A nanobody against a bacterial CHC2-type zinc finger domain-containing protein

Target sequence: MARIPEQEIERLKAEVSLQRLVEAKGVTLARQGKDWLGCCPFHADRTPSLVVSPGKNLWYCLGACATGGTVIDWVMKAERVSFRHAVELLRNDAPLTGPVVRQATVPKLAAPVGAGQSDHRRRGRR

Starting nanobody (VHH): QVQLVESGGGLVQAEGSLRLSCLVSGDSFDLIMLGWYRQAPGKQREFVARIAFNDLTKYADSVRGRFTISKDNSKKTLYLQMGSLQPEDTAVYYCRLTSGSSYWGQGTQVTVSS

The site centres on the target's strand residues L58 and Y60, the loop carrying L62, and the stretch from A66 to G69. The nanobody meets it with all three CDRs. Numbering runs sequentially along each chain rather than by an antibody scheme. All structures and binding outcomes here are computed, and none has been tested by experiment. Each mutant is built on and compared with the baseline, the best design so far.

1. K58L changes a CDR2 lysine that lies against target L62. The predicted outcome is a large improvement in binding, and the mutation is carried forward. Leucine keeps that contact, and others appear: binder I32 with target Y60, binder M33 with target L62, and binder R50 with target A66. Leucine probably suits this greasy neighbour better than a flexible, charged side chain does.

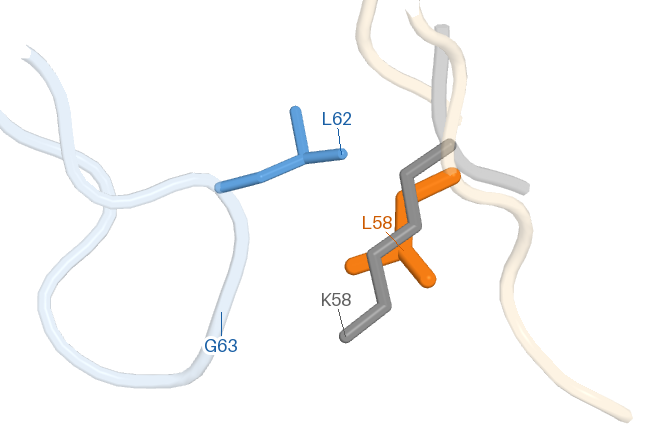
K58L beside target L62 and G63, with the old side chain in gray, the new one in orange and target residues in blue. Here and below, any dashes link polar atoms that lie close in one sampled model; the discussion ignores those that don't recur across predictions.

2. S28E, I32D and G100M come together. Binder S28 has no steady contact, I32 packs against target L58, Y60, G68 and G69, and G100 makes a backbone-to-backbone hydrogen bond with target G68. The combination is expected to weaken binding greatly, and no reliable pose emerges. Burying aspartate on a largely nonpolar patch is a plausible cost, though the mutations cannot be separated.

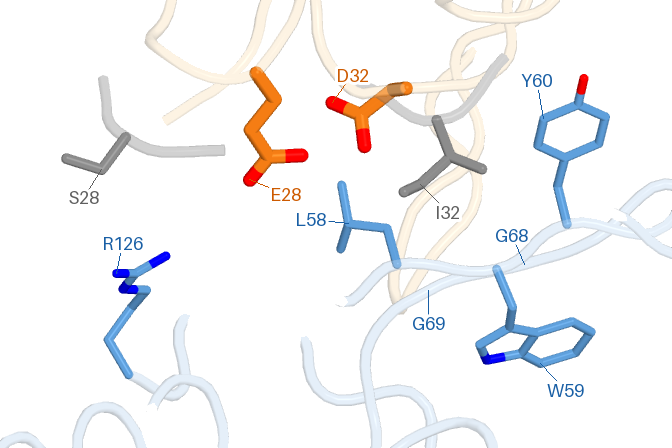
I32D and S28E with target L58, Y60, G68, G69 and R126.

3. I32L alone alters the CDR1 residue resting on target L58, Y60, G68 and G69. Once it is introduced, the nanobody is predicted to be a much weaker binder, with no well-defined placement. Leucine has the same size and similar hydrophobicity, so the patch likely depends on isoleucine's particular branched shape.

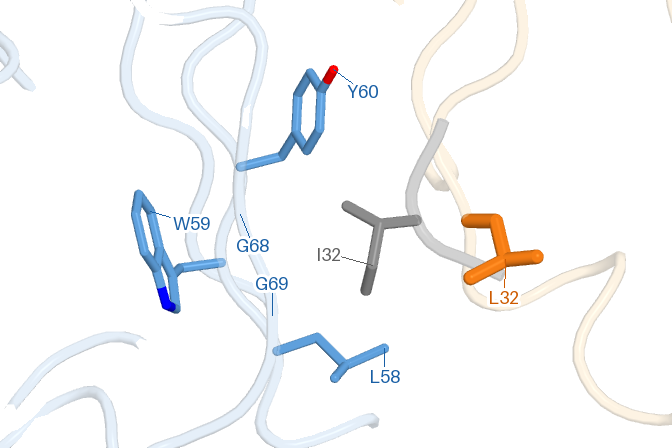
I32L against target L58, W59, Y60, G68 and G69.

4. T98L replaces the CDR3 threonine that packs against target T67. Its computed effect is to weaken binding sharply, leaving the pose uncertain. Leucine adds bulk and removes a hydroxyl, and this position may tolerate neither.

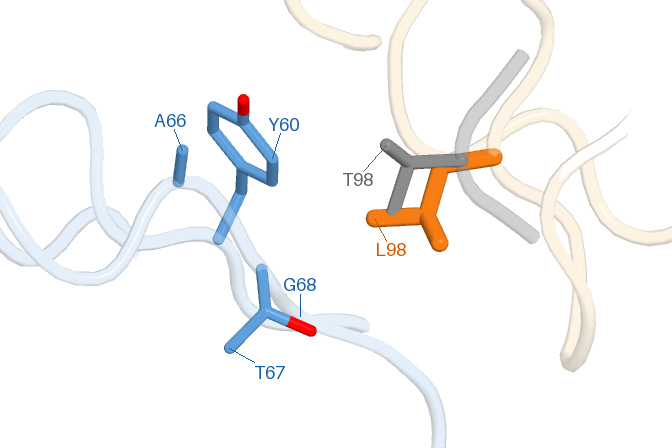
T98L near target Y60, A66, T67 and G68.

5. A52Y changes a CDR2 alanine in contact with target Y60. Against the baseline, this mutant is predicted to be by far the weaker binder, and it finds no convincing pose. The alanine probably sits too close to the target's ring to leave room for a larger side chain.

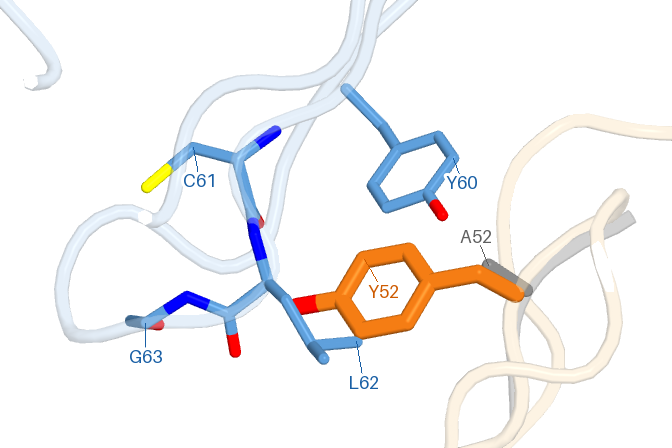
A52Y beside target Y60, C61, L62 and G63.

6. I32W, M33Y and G100N are combined. Binder I32 covers target L58, Y60, G68 and G69; M33 touches target Y60, L62, A66 and T67; and G100 bonds to the backbone of target G68. The mutations render the nanobody far less potent in predicted binding, with no dependable pose. Adjacent aromatics could overfill the centre of the interface, but no one mutation can be blamed.

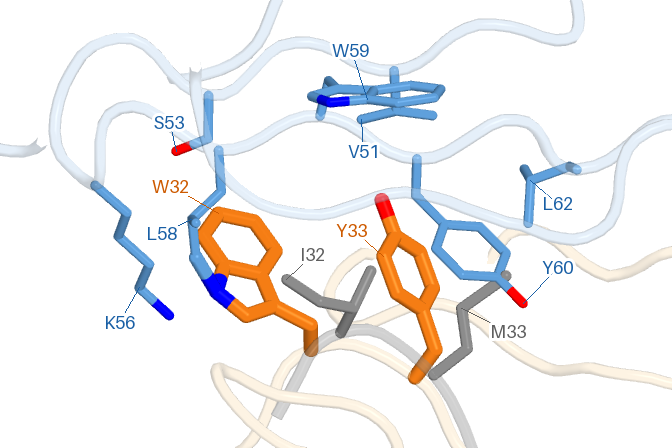
M33Y and I32W with target L58, W59, Y60 and L62.

7. N54T changes a CDR2 asparagine that hydrogen-bonds to target D35 and Y60 and also packs against that tyrosine. The predicted outcome is better binding, and N54T joins K58L in the baseline. Threonine keeps the packing and the hydrogen bond with target Y60 but gives up the bond to target D35. The contacts alone do not explain the gain; a compact hydroxyl side chain may simply fit better beside the ring.

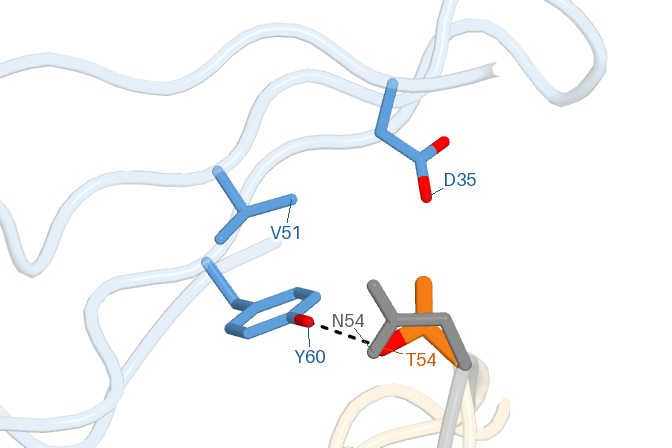
N54T near target D35, V51 and Y60.

8. I32T, T57S and G100K come together. Binder I32 occupies its patch on target L58, Y60, G68 and G69, while T57 only grazes target L62 and G100 now just brushes target G68 and D73. The set is expected to weaken binding severely, and the complex has no trustworthy pose. Threonine keeps isoleucine's beta branch but is smaller and polar, which may leave the patch poorly covered, although the other mutations could contribute.

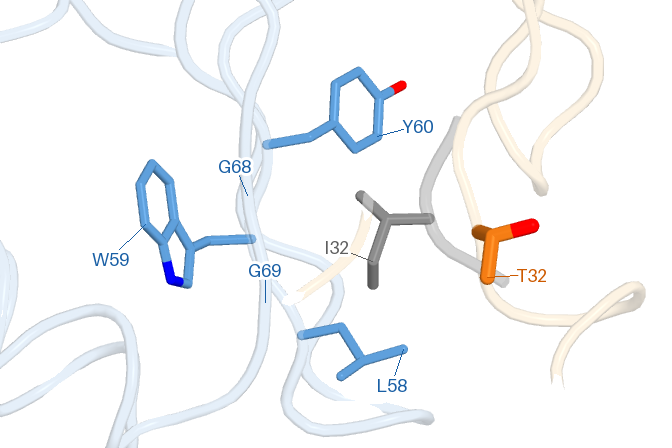
I32T against target L58, W59, Y60, G68 and G69.

9. R50P, T54E and G100R are made together. Binder R50 hydrogen-bonds to the backbone of target L62 and G63 and packs against target L62 and A66. Binder T54 bonds to and rests on target Y60, and G100 lightly touches target G68 and D73. With these mutations, the nanobody is predicted to bind far more weakly. In a shifted pose, binder P50 keeps only the packing on target L62, E54 forms a salt bridge with target K56, and R100 finds no steady partner. Binder I32 leaves target G68 and G69, and the salt bridge from binder D30 to target K13 breaks. Binder L56 reaches target V51 and binder T98 reaches target Y60, but the new contacts apparently cannot repay the losses, which include hydrogen bonds proline cannot donate.

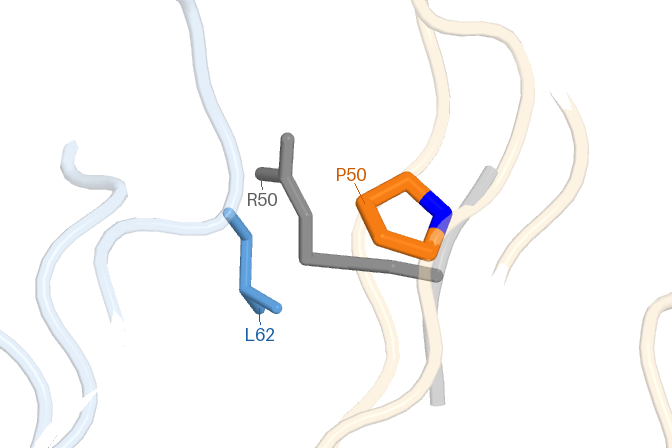
R50P beside target L62.

10. M33R replaces the CDR1 methionine lying among target Y60, L62, A66 and T67. What it does to predicted binding is weaken it greatly, and no credible pose remains. Arginine is flexible like methionine, but it is longer and probably forces a charge into a mostly nonpolar hollow.

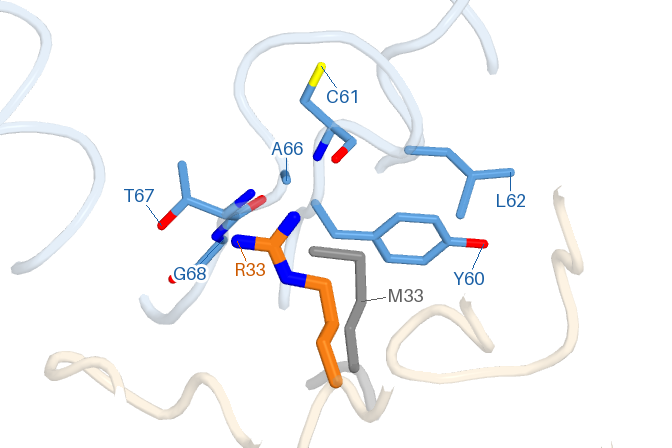
M33R among target Y60, L62, A66 and T67.

11. I32Y, A52T and L56F each enlarge a contact residue. Binder I32 meets target L58, Y60, G68 and G69, A52 meets target Y60, and L56 meets target L62. This mutant is predicted to be a much poorer binder than the baseline, and its placement is unresolved. Crowding around target Y60 would fit the single mutants at binder positions 32 and 52, but the individual effects are unknown.

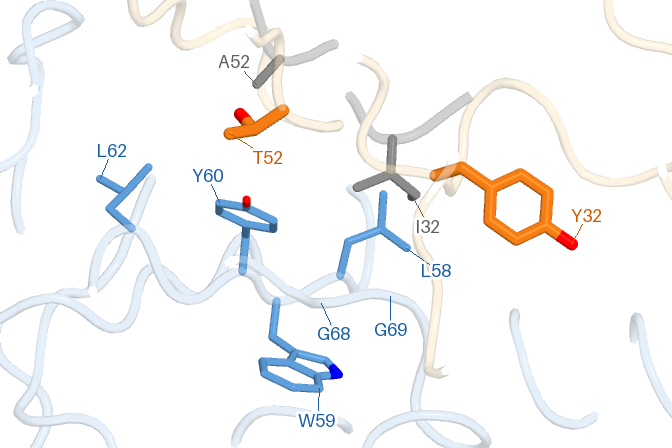
I32Y and A52T with target L58, Y60, L62, G68 and G69.

12. T54P, L56I and T57Y all fall in CDR2. Binder T54 bonds to and packs against target Y60, L56 rests on target L62, and T57 only skims that leucine. Together they leave the nanobody far less able to bind in the prediction, without a settled pose. Proline removes the hydroxyl and constrains the backbone, which could distort the loop, though either neighbouring mutation may share the cost.

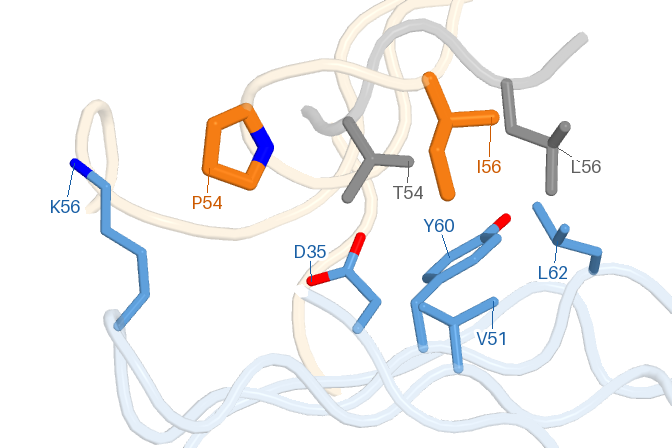
T54P and L56I near target D35, Y60 and L62.

13. L56Y, L58Y and G100L replace both binder leucines that pack against target L62, along with the glycine just touching target G68 and D73. The computed outcome is a large loss of binding, with no reliable pose. A pair of tyrosines may be too bulky around target L62, but their effect is not separable from that of losing the glycine.

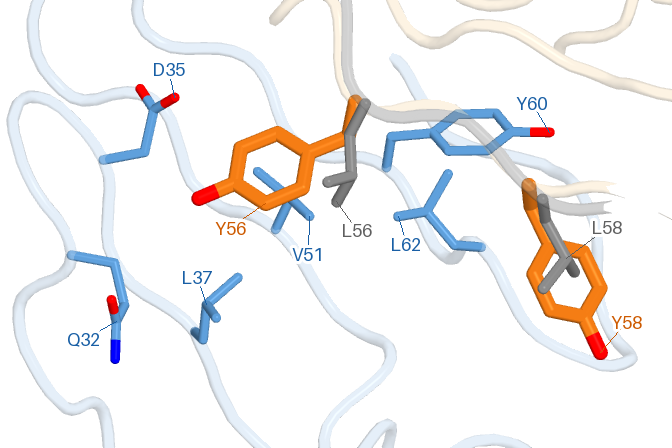
L58Y and L56Y around target Q32, L37, Y60 and L62.

14. M33F alone changes the residue contacting target Y60, L62, A66 and T67. It is expected to weaken binding considerably. Phenylalanine touches the same residues, but the pose shifts. Binder R50 loses its hydrogen bond to the backbone of target G63, binder R96 loses its own to target A66, and binder T98 leaves target T67, while binder D30 picks up target T70. The rigid ring seems to be accommodated at its neighbours' expense.

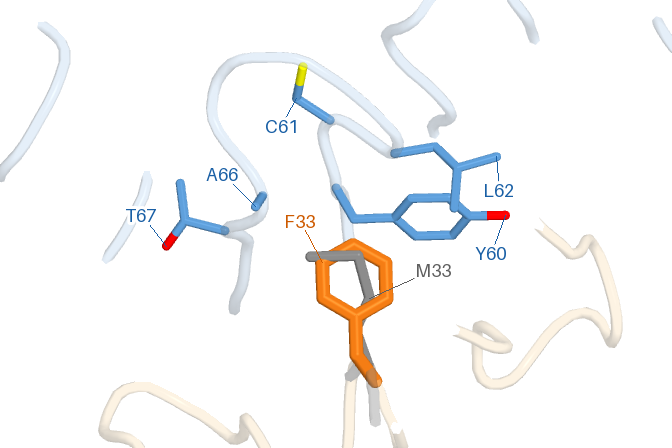
M33F among target Y60, C61, L62, A66 and T67.

15. D30L, R50Q and F53M are combined. Binder D30 forms a salt bridge with target K13; R50 bonds to the backbone of target L62 and G63 and packs against target L62 and A66; and F53 lies across target S53, K56, L58 and Y60. Once they are introduced, the nanobody is predicted to be a far weaker binder, lacking a clear pose. Losing arginine's reach and phenylalanine's flat face could both matter, but neither is tested alone.

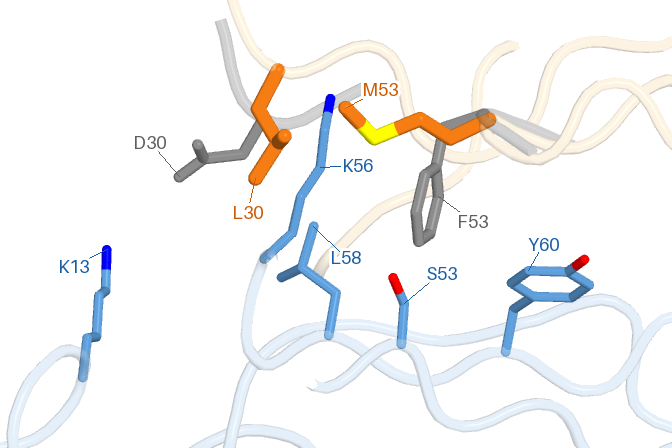
F53M and D30L with target K13, S53, K56, L58 and Y60.

16. M33L, F53Y and L56R are made together. Binder M33 touches target Y60, L62, A66 and T67; F53 covers target S53, K56, L58 and Y60; and L56 packs against target L62. Their predicted effect is to strengthen binding, and all three enter the baseline. The pose shifts, and binder L33 holds target Y60, A66 and T67 but no longer L62. Binder Y53 retains the ring's packing and adds hydrogen bonds to target S53 and the backbone of target L58. Binder R56 trades its packing for a hydrogen bond to target Q32. The new polar contacts plausibly outweigh the loss of the salt bridge between binder D30 and target K13, though the credit belongs to the set.

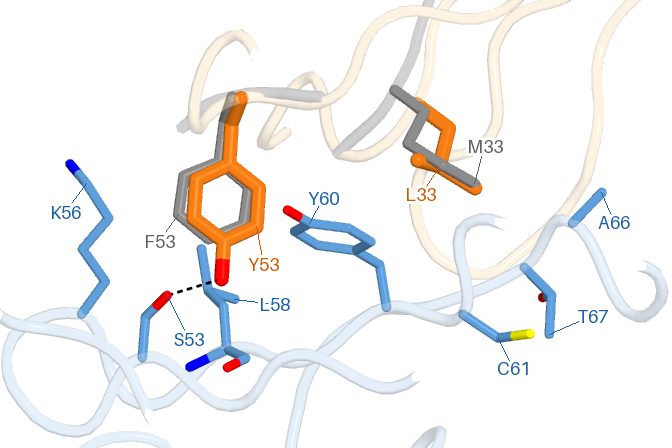
F53Y and M33L with target S53, K56, L58, Y60, A66 and T67.

17. T98V swaps the hydroxyl for a methyl on the threonine packed against target T67. Relative to the baseline, this mutant is predicted to be much the weaker binder. Valine keeps the contact, but the hydrogen bond from binder Y53 to the backbone of target L58 disappears, as does the backbone bond between binder G100 and target G68. Since valine is nearly threonine's shape and leucine also fares badly, the hydroxyl probably helps position CDR3, although the contacts do not show how.

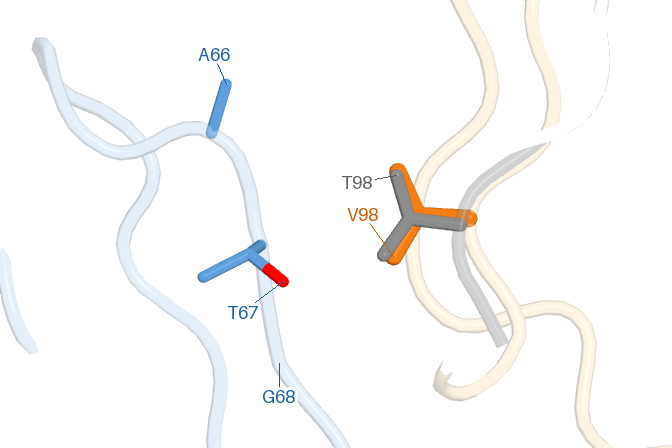
T98V beside target A66, T67 and G68.

The best design is mutant 16, carrying M33L, F53Y, N54T, L56R and K58L. Its modelled interface is confident, and it is predicted to bind far better than the starting nanobody.

Final sequence: QVQLVESGGGLVQAEGSLRLSCLVSGDSFDLILLGWYRQAPGKQREFVARIAYTDRTLYADSVRGRFTISKDNSKKTLYLQMGSLQPEDTAVYYCRLTSGSSYWGQGTQVTVSS

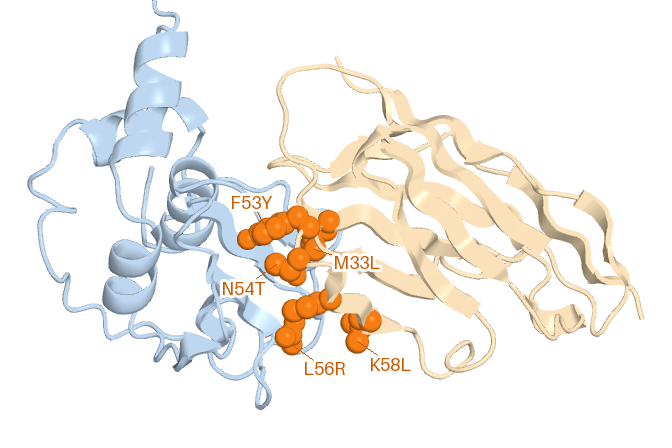
The final complex, with the target in pale blue, the nanobody in pale orange and side chains that differ from the start as orange spheres.

The predictions favor a closely fitted nonpolar core around target Y60. On the binder, that means isoleucine at 32 over target L58, G68 and G69, leucine or methionine at 33 against target A66 and T67, and alanine at 52 beside the ring. Leucine at binder position 58, against target L62, gives the clearest single gain.

Around that core, they favor well-placed hydrogen bonds: binder R50 to the backbone of target L62 and G63, binder Y53 to target S53 and the L58 backbone, and binder T54 to target Y60. Binder R56 reaches target Q32, though it and Y53 are supported only as part of a combination. In CDR3, keep T98 against target T67. Binder G100, bonded to the backbone of target G68, is also prudent to keep, although it is never changed alone.

Avoid charge or an aromatic ring at binder position 33, bulk at 52, and even conservative substitutions at 32 and 98. Salt bridges look secondary, since the best design does without the one to target K13.